# Mutating a minibinder against an amphipod cytoglobin

This site on Cytoglobin-2, from Amphipoda, posed a problem of mixed chemistry. An oily helix near the start of the chain lay beside a loop with polar backbone groups and another helix bearing arginines. A binder had to cover the hydrophobic surface without leaving polar groups buried and unpaired.

Target sequence: MGALISSLFSWLFGGSKYPALGPNPDKPNDITGLTPREARAVVVTWDIVKPNMAHHGVQFFLRLFERHPNIQKKFSGFDGKPLAVLQEDKRLRAHATTVMNAINSVVESLGDPETLVEILKTTGKNHKRRGIEKTHFESLRVVLLDYLRDNLGTAYSPMAQQGWSKALAAVNAVIFQAYDLPEK

Starting binder, a 70-residue, three-helix miniprotein: MTLEELAKKKFDQAYELFQEYKATYGGSKTYDIDKKFALFREHGFDNLTEDKLEVLIDELIVLKYLLRNR

A model of the two together, with the target as the first chain:
Amino acid sequence: MGALISSLFSWLFGGSKYPALGPNPDKPNDITGLTPREARAVVVTWDIVKPNMAHHGVQFFLRLFERHPNIQKKFSGFDGKPLAVLQEDKRLRAHATTVMNAINSVVESLGDPETLVEILKTTGKNHKRRGIEKTHFESLRVVLLDYLRDNLGTAYSPMAQQGWSKALAAVNAVIFQAYDLPEK
Amino acid sequence: MTLEELAKKKFDQAYELFQEYKATYGGSKTYDIDKKFALFREHGFDNLTEDKLEVLIDELIVLKYLLRNR
């Protein structure tokens, strides 16, 4: 039984997967805007996604391309390919995994918002240098929120919905700050 | 509903899903887990604080989903 499976049952054996929320569970973080309850809901729902992260990443990108064909066109390796062909494309799987790992870093850094901000500033600088428009990030945010809602069912509680919405808005806000910074 | 009532509801749902998993993939580890479910039902909810109930509910949400969608 893998480490993930054993952690699923830790509470039966006297363990605990999650820390307590602390004394102010509904006080928004000054940097991210998330309360501890919202951040926990994000972590909990992400723990559902994480064991199948590559699969979810591919499905997310297929949805992104379906809704925004102009975004697909910006990927020379994927431009013009039917979504059914992309379903098994190993290059898409590799790219999707990279994006899902970036999201995982965001989720893991919600408890360390200063580190999160530095990660996101670097992301913003790199994408600005590549000429990626701010609207690209907004399209990703909207499609990702829709994907999570549709794939998590009842696990996507109102708290999780609000937490993800706030988290992804905060991510984009920090990325966009890097876009507005003058060149060094 | 109270946090304890919610936790018990999710516990029962997770237990039912685990029985389906055990029926398909049974082995010595599923037997040990089944015994722990029985012990937890009997005594595991005794004197849980709200903090511990919230953590348990979160653990049950993840467990239920992954048992349902393997």

All structures and binding effects here came from calculation rather than experiment. Each step tested a mutation in the template, the best design up to that point, which was replaced only when a variant scored above it.

## Step 1: Phenylalanine in place of Leu66

Leu66, in the binder's third helix, touched the target's Leu8 and Pro51. With phenylalanine there, the design was predicted to bind more tightly and became the template. The ring kept those partners and also reached target Leu4 and Ile48, probably filling hydrophobic space that leucine had left open.

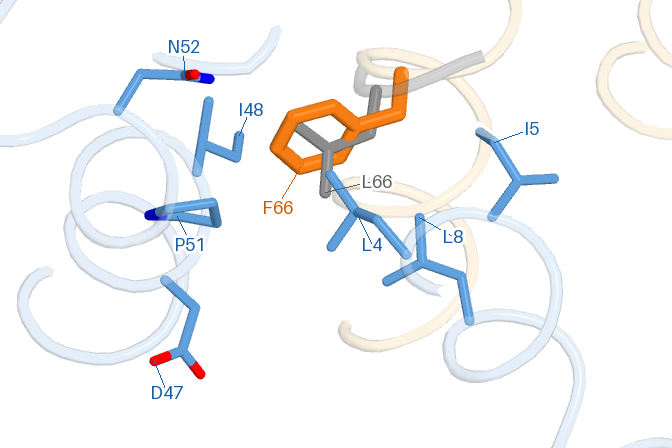
Phenylalanine (orange) in place of Leu66 (gray), with target residues in blue, including Leu4, Leu8, Ile48 and Pro51. Only one of the repeated predictions is pictured each time, with dashes for its possible hydrogen bonds; the text counts only contacts that most of the models share.

## Step 2: Phenylalanine in place of Val62

One helical turn earlier, binder Val62 rested against target Ile48. The phenylalanine variant scored far below the template. No reliable binding arrangement emerged, suggesting that this position lacked room for a ring.

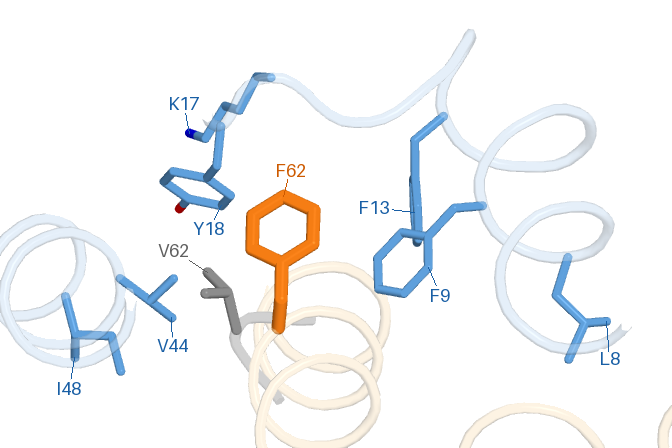
Phenylalanine in place of Val62, with target Leu8, Val44 and Ile48.

## Step 3: Phenylalanine in place of Tyr65

The binder's Tyr65 lay against target Ile48 and Leu152 and hydrogen-bonded to the backbone of Asn151. Removing its hydroxyl left the predicted binding about the same, so tyrosine stayed. Phenylalanine preserved the hydrophobic contacts without the hydrogen bond, implying that the bond added little.

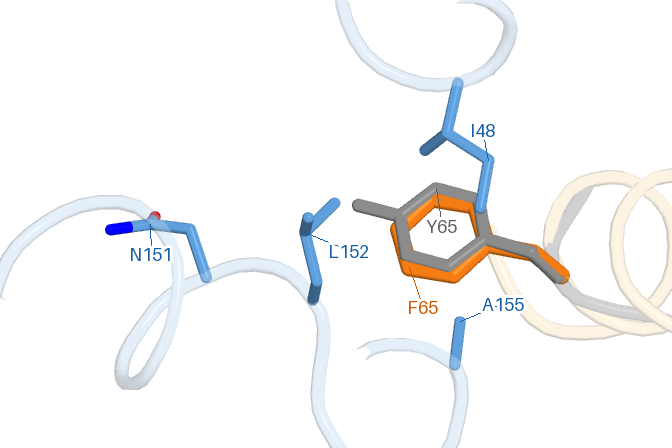
Phenylalanine in place of Tyr65, with target Ile48, Asn151 and Leu152.

## Step 4: Tyrosine in place of Asp58

Asp58, in the binder's third helix, formed a salt bridge with target Arg40 and touched Tyr18 and Val44. The calculation strongly disfavored tyrosine. The complex could not be modelled with confidence, plausibly because a bulky, neutral ring had replaced the arginine's charged partner.

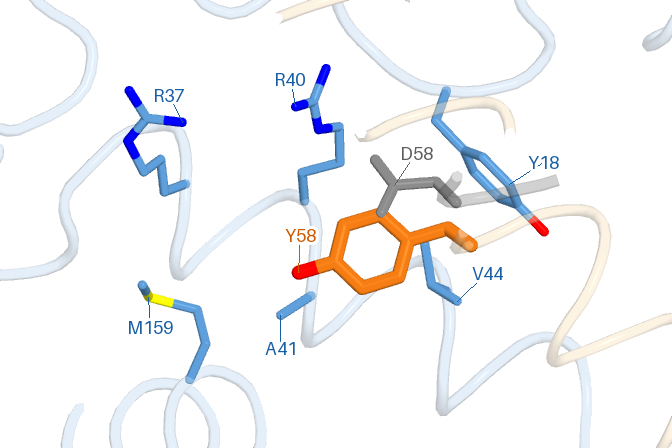
Tyrosine in place of Asp58, with target Tyr18, Arg40 and Val44.

## Step 5: Aspartate in place of Lys36

In the binder's second helix, Lys36 leaned on target Leu12 and Phe13. The aspartate variant underperformed badly in silico, and its placement on the target was uncertain. Lysine's long hydrocarbon stem can cover oily residues while its charge stays in water, whereas aspartate probably brought a charge too close to them.

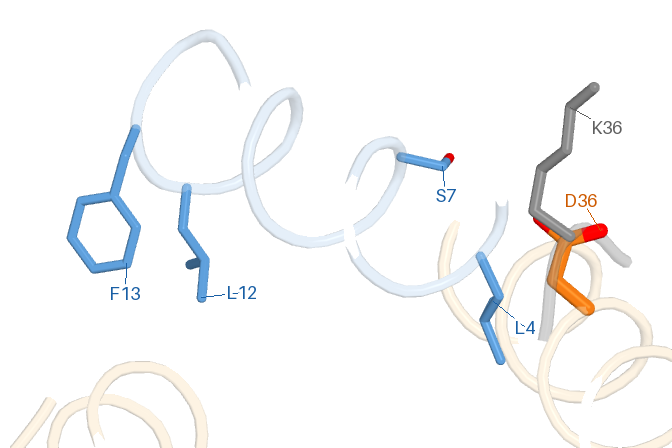
Aspartate in place of Lys36, with target Leu12 and Phe13.

## Step 6: Histidine in place of Leu60

Leu60, in the binder's third helix, contacted target Trp11. With histidine, the design was predicted to bind far more weakly. No dependable model of the complex resulted, and a polar ring may have been a poor substitute for leucine's compact, nonpolar side chain.

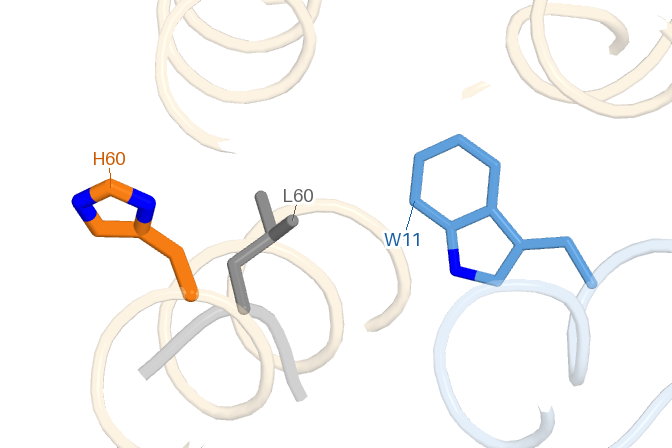
Histidine in place of Leu60, with target Trp11.

## Step 7: Glutamine in place of Val55

Val55, early in the binder's third helix, touched Tyr18 in the target's loop. Glutamine was favored by the calculation and entered the template. It hydrogen-bonded to the backbone of Tyr18 and touched Pro19, while binder Glu59 gained a hydrogen bond to target Ser16. Loops often leave backbone groups unpaired, and glutamine's amide apparently satisfied one that valine's side chain could not.

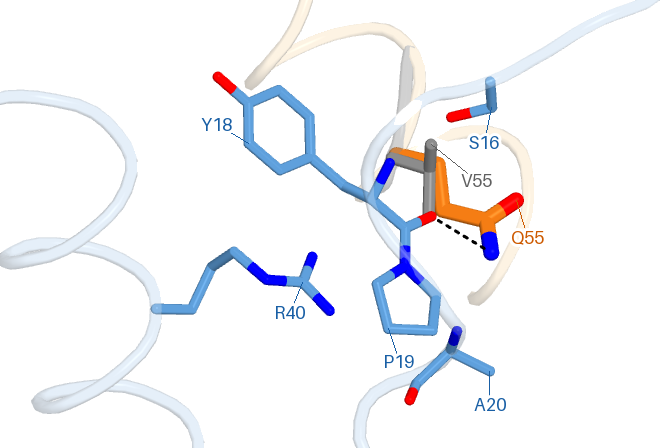
Glutamine in place of Val55, with target Ser16, Tyr18 and Pro19.

## Step 8: Glutamine in place of Lys52

Lys52, near the start of the same binder helix, had no lasting contact with the target. The glutamine variant scored far below the template. Gln52 only grazed target Trp11, but the binder shifted, and its Phe18 and Ile33 lost target Phe9. The local contacts did not explain so large an effect.

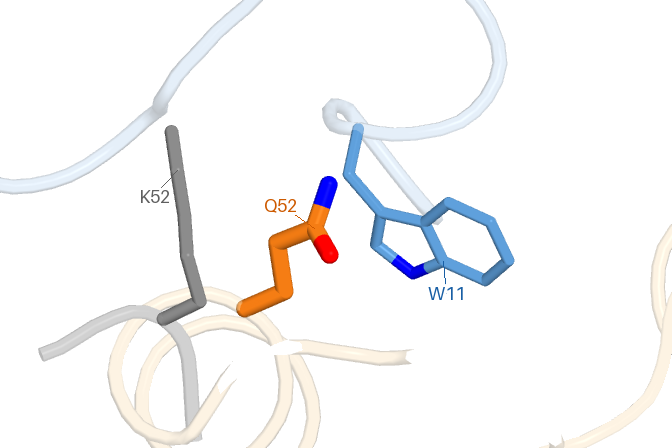
Glutamine in place of Lys52, with target Trp11.

## Step 9: Methionine in place of Leu60

Binder Leu60 still lay against target Trp11 when methionine was tried. This design was predicted to bind more weakly, although Met60 kept the contact. Since histidine had also lost ground, leucine's branched shape probably mattered along with its hydrophobicity.

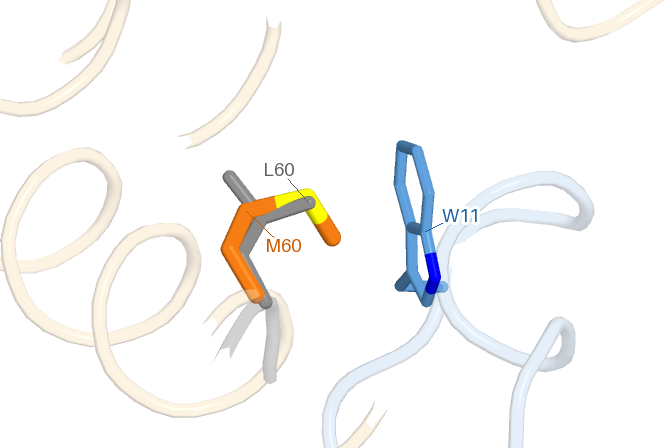
Methionine in place of Leu60, with target Trp11.

## Step 10: Valine in place of Glu59

The binder's Glu59 touched target Trp11 and Tyr18 and hydrogen-bonded to Ser16 and the backbone of Lys17. The valine variant outperformed the template in silico and replaced it. Val59 gave up the hydrogen bonds but nestled among Trp11, Leu12 and Tyr18. The second helix's contacts also changed, with binder Phe37 and Phe40 now meeting target Phe13. In such nonpolar surroundings, pulling a carboxylate out of water may have cost more than its hydrogen bonds repaid.

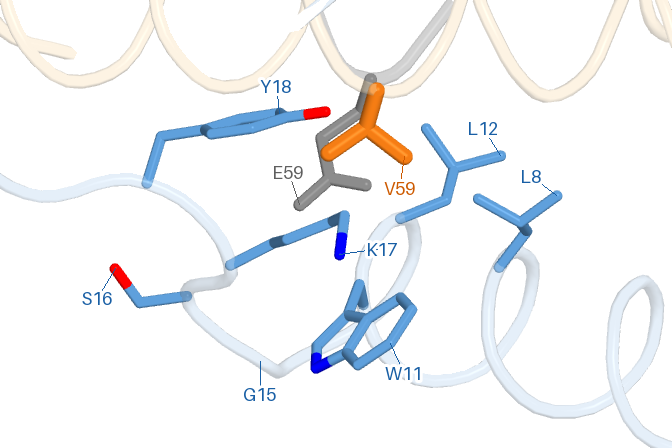
Valine in place of Glu59, with target Trp11, Leu12, Ser16, Lys17 and Tyr18.

## Step 11: Phenylalanine in place of Leu67

Near the binder's C-terminus, Leu67 touched target Ile5 and Phe9. Phenylalanine was heavily disfavored by the calculation. It retained only Ile5, and binder Phe18 and Ile33 also lost Phe9. The larger side chain seemingly disturbed the cluster around that target ring.

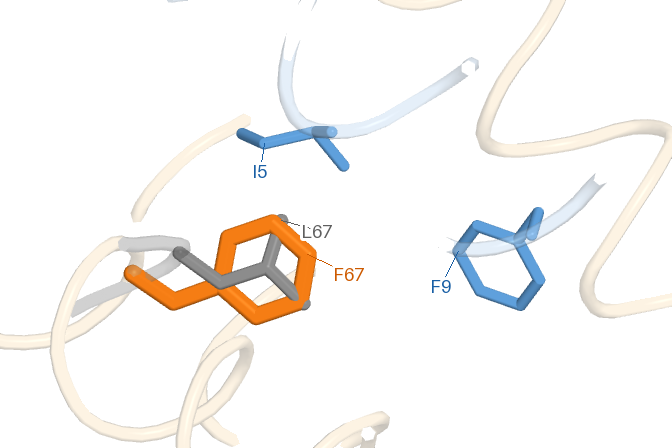
Phenylalanine in place of Leu67, with target Ile5 and Phe9.

## Step 12: Tyrosine in place of Asp58

This mutation was tried again in the newer template, where binder Asp58 still paired with target Arg40 and touched Tyr18 and Val44. Once more it scored far below the template. Tyr58 touched the same residues but could not form the salt bridge. Binder Asp51 and Glu54 paired with Arg40 instead, apparently without making up for the loss of a compact acid at position 58.

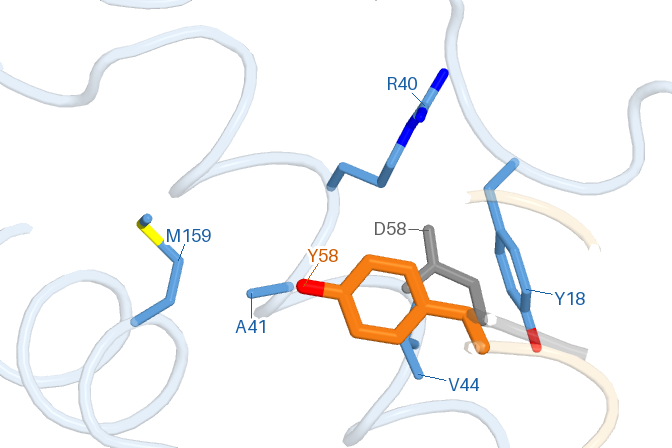
Tyrosine in place of Asp58, with target Tyr18, Arg40 and Val44.

## Step 13: Valine in place of Phe40

Phe40, in the binder's second helix, lay against target Phe13. Valine led to weaker predicted binding. The binder moved, and Val40 met target Phe9 and Leu12 instead, while binder Phe18 and Ile33 lost Phe9. The contact between aromatic rings may have helped hold the helices in register.

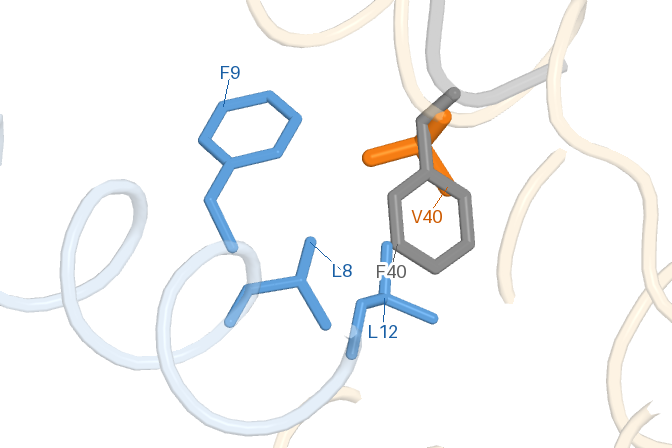
Valine in place of Phe40, with the designs superimposed and target Leu8, Phe9 and Leu12 drawn.

## Step 14: Alanine in place of Tyr21

Tyr21, in the binder's first helix, covered target Met1 and Ile5. The alanine variant underperformed in silico. It made no persistent contact, presumably because a methyl group was too short to reach the target's N-terminus.

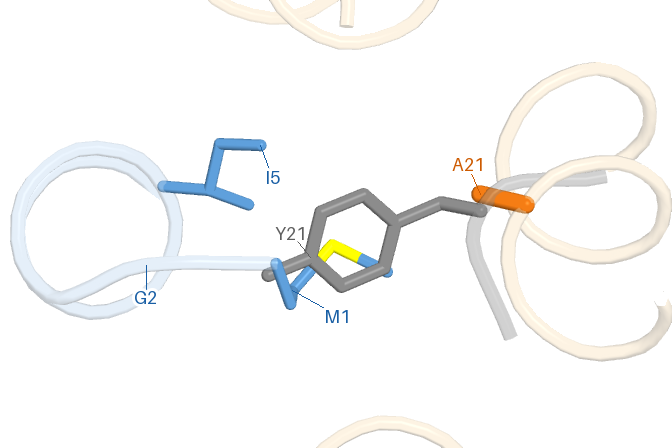
Alanine in place of Tyr21, with target Met1, Gly2 and Ile5.

## Step 15: Proline in place of Phe37

From the second helix, binder Phe37 touched target Phe9 and Phe13. With proline, predicted binding was far weaker, and the calculation found no convincing arrangement. Proline removed the aromatic ring and lacks the backbone NH that a helix normally uses, so both packing and folding may have suffered.

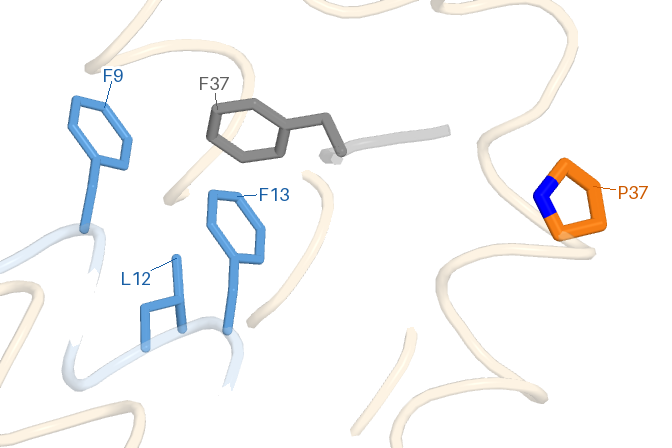
Proline in place of Phe37, with the designs superimposed and target Phe9, Leu12 and Phe13 drawn.

## Step 16: Methionine in place of Phe40

Binder Phe40, still against target Phe13, was next changed to methionine. The variant scored far below the template. Met40 touched Leu12 instead, and binder Lys36 and Phe37 lost Phe13 too. Neither valine nor methionine had held that partner, which suggested a need for a broad, flat ring.

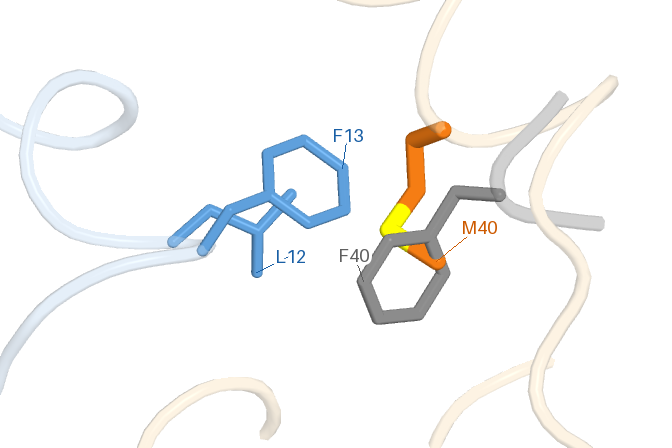
Methionine in place of Phe40, with target Leu12 and Phe13.

## Step 17: Methionine in place of Gln55

The binder's Gln55 touched target Tyr18 and hydrogen-bonded to its backbone. The calculation strongly disfavored methionine. Met55 still touched Tyr18, but the hydrogen bond was gone. Because methionine is similar in length, this result and the earlier comparison with valine pointed to the amide as glutamine's useful feature.

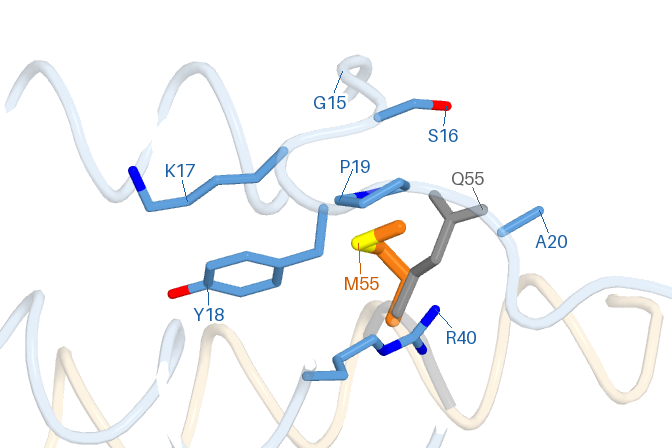
Methionine in place of Gln55, with the target loop from Gly15 to Ala20.

## Step 18: Valine in place of Ile61

Ile61, in the binder's third helix, contacted target Val44 and Ala155. Valine scored about level with the template, and isoleucine was kept. Val61 reached the same partners, so isoleucine's extra carbon appeared dispensable.

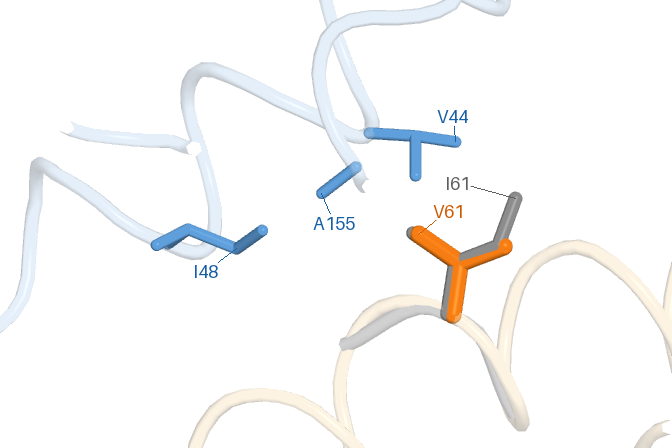
Valine in place of Ile61, with target Val44, Ile48 and Ala155.

## The resulting design

The best design carried phenylalanine in place of Leu66, glutamine in place of Val55 and valine in place of Glu59. It was predicted to bind far more tightly than the starting binder, with a confidently modelled interface.

Final sequence: MTLEELAKKKFDQAYELFQEYKATYGGSKTYDIDKKFALFREHGFDNLTEDKLEQLIDVLIVLKYFLRNR

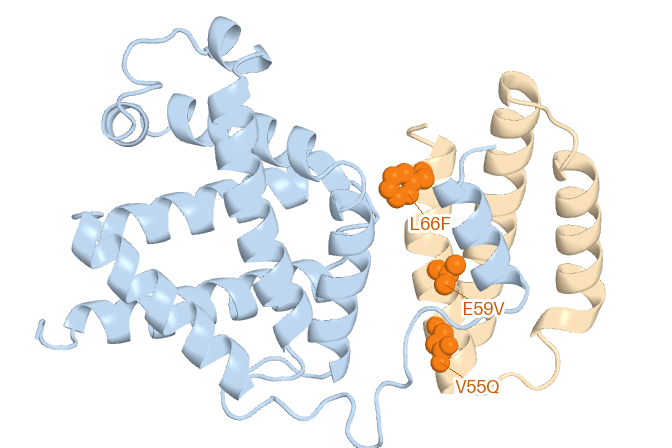
The whole final complex, with the target pale blue, the binder pale orange and the side chains that differ from the start as orange spheres.

## What this target wants from a binder

The predictions favored close hydrophobic cover for the target's N-terminal region. On the binder, that meant aromatic rings at 37 and 40 and lysine's long stem at 36 against target Phe13, with tyrosine at 21 over target Met1 and Ile5. In the third helix, they favored valine at 59 among target Trp11, Leu12 and Tyr18, and phenylalanine at 66 between target Leu4, Ile48 and Pro51. Size mattered by position: binder residues 60 and 67 did best as leucine, and 62 as valine.

The polar groups they most clearly favored were glutamine at 55, for the backbone of target Tyr18, and aspartate at 58, for target Arg40. The binder's hydroxyl at 65 and extra carbon at 61 made little computed difference.

The calculations argued against rings at binder positions 58, 62 and 67, acids at 36 and 59, and proline in the second helix. They also favored keeping Lys52, a reminder that a binder residue can matter without steadily touching the target.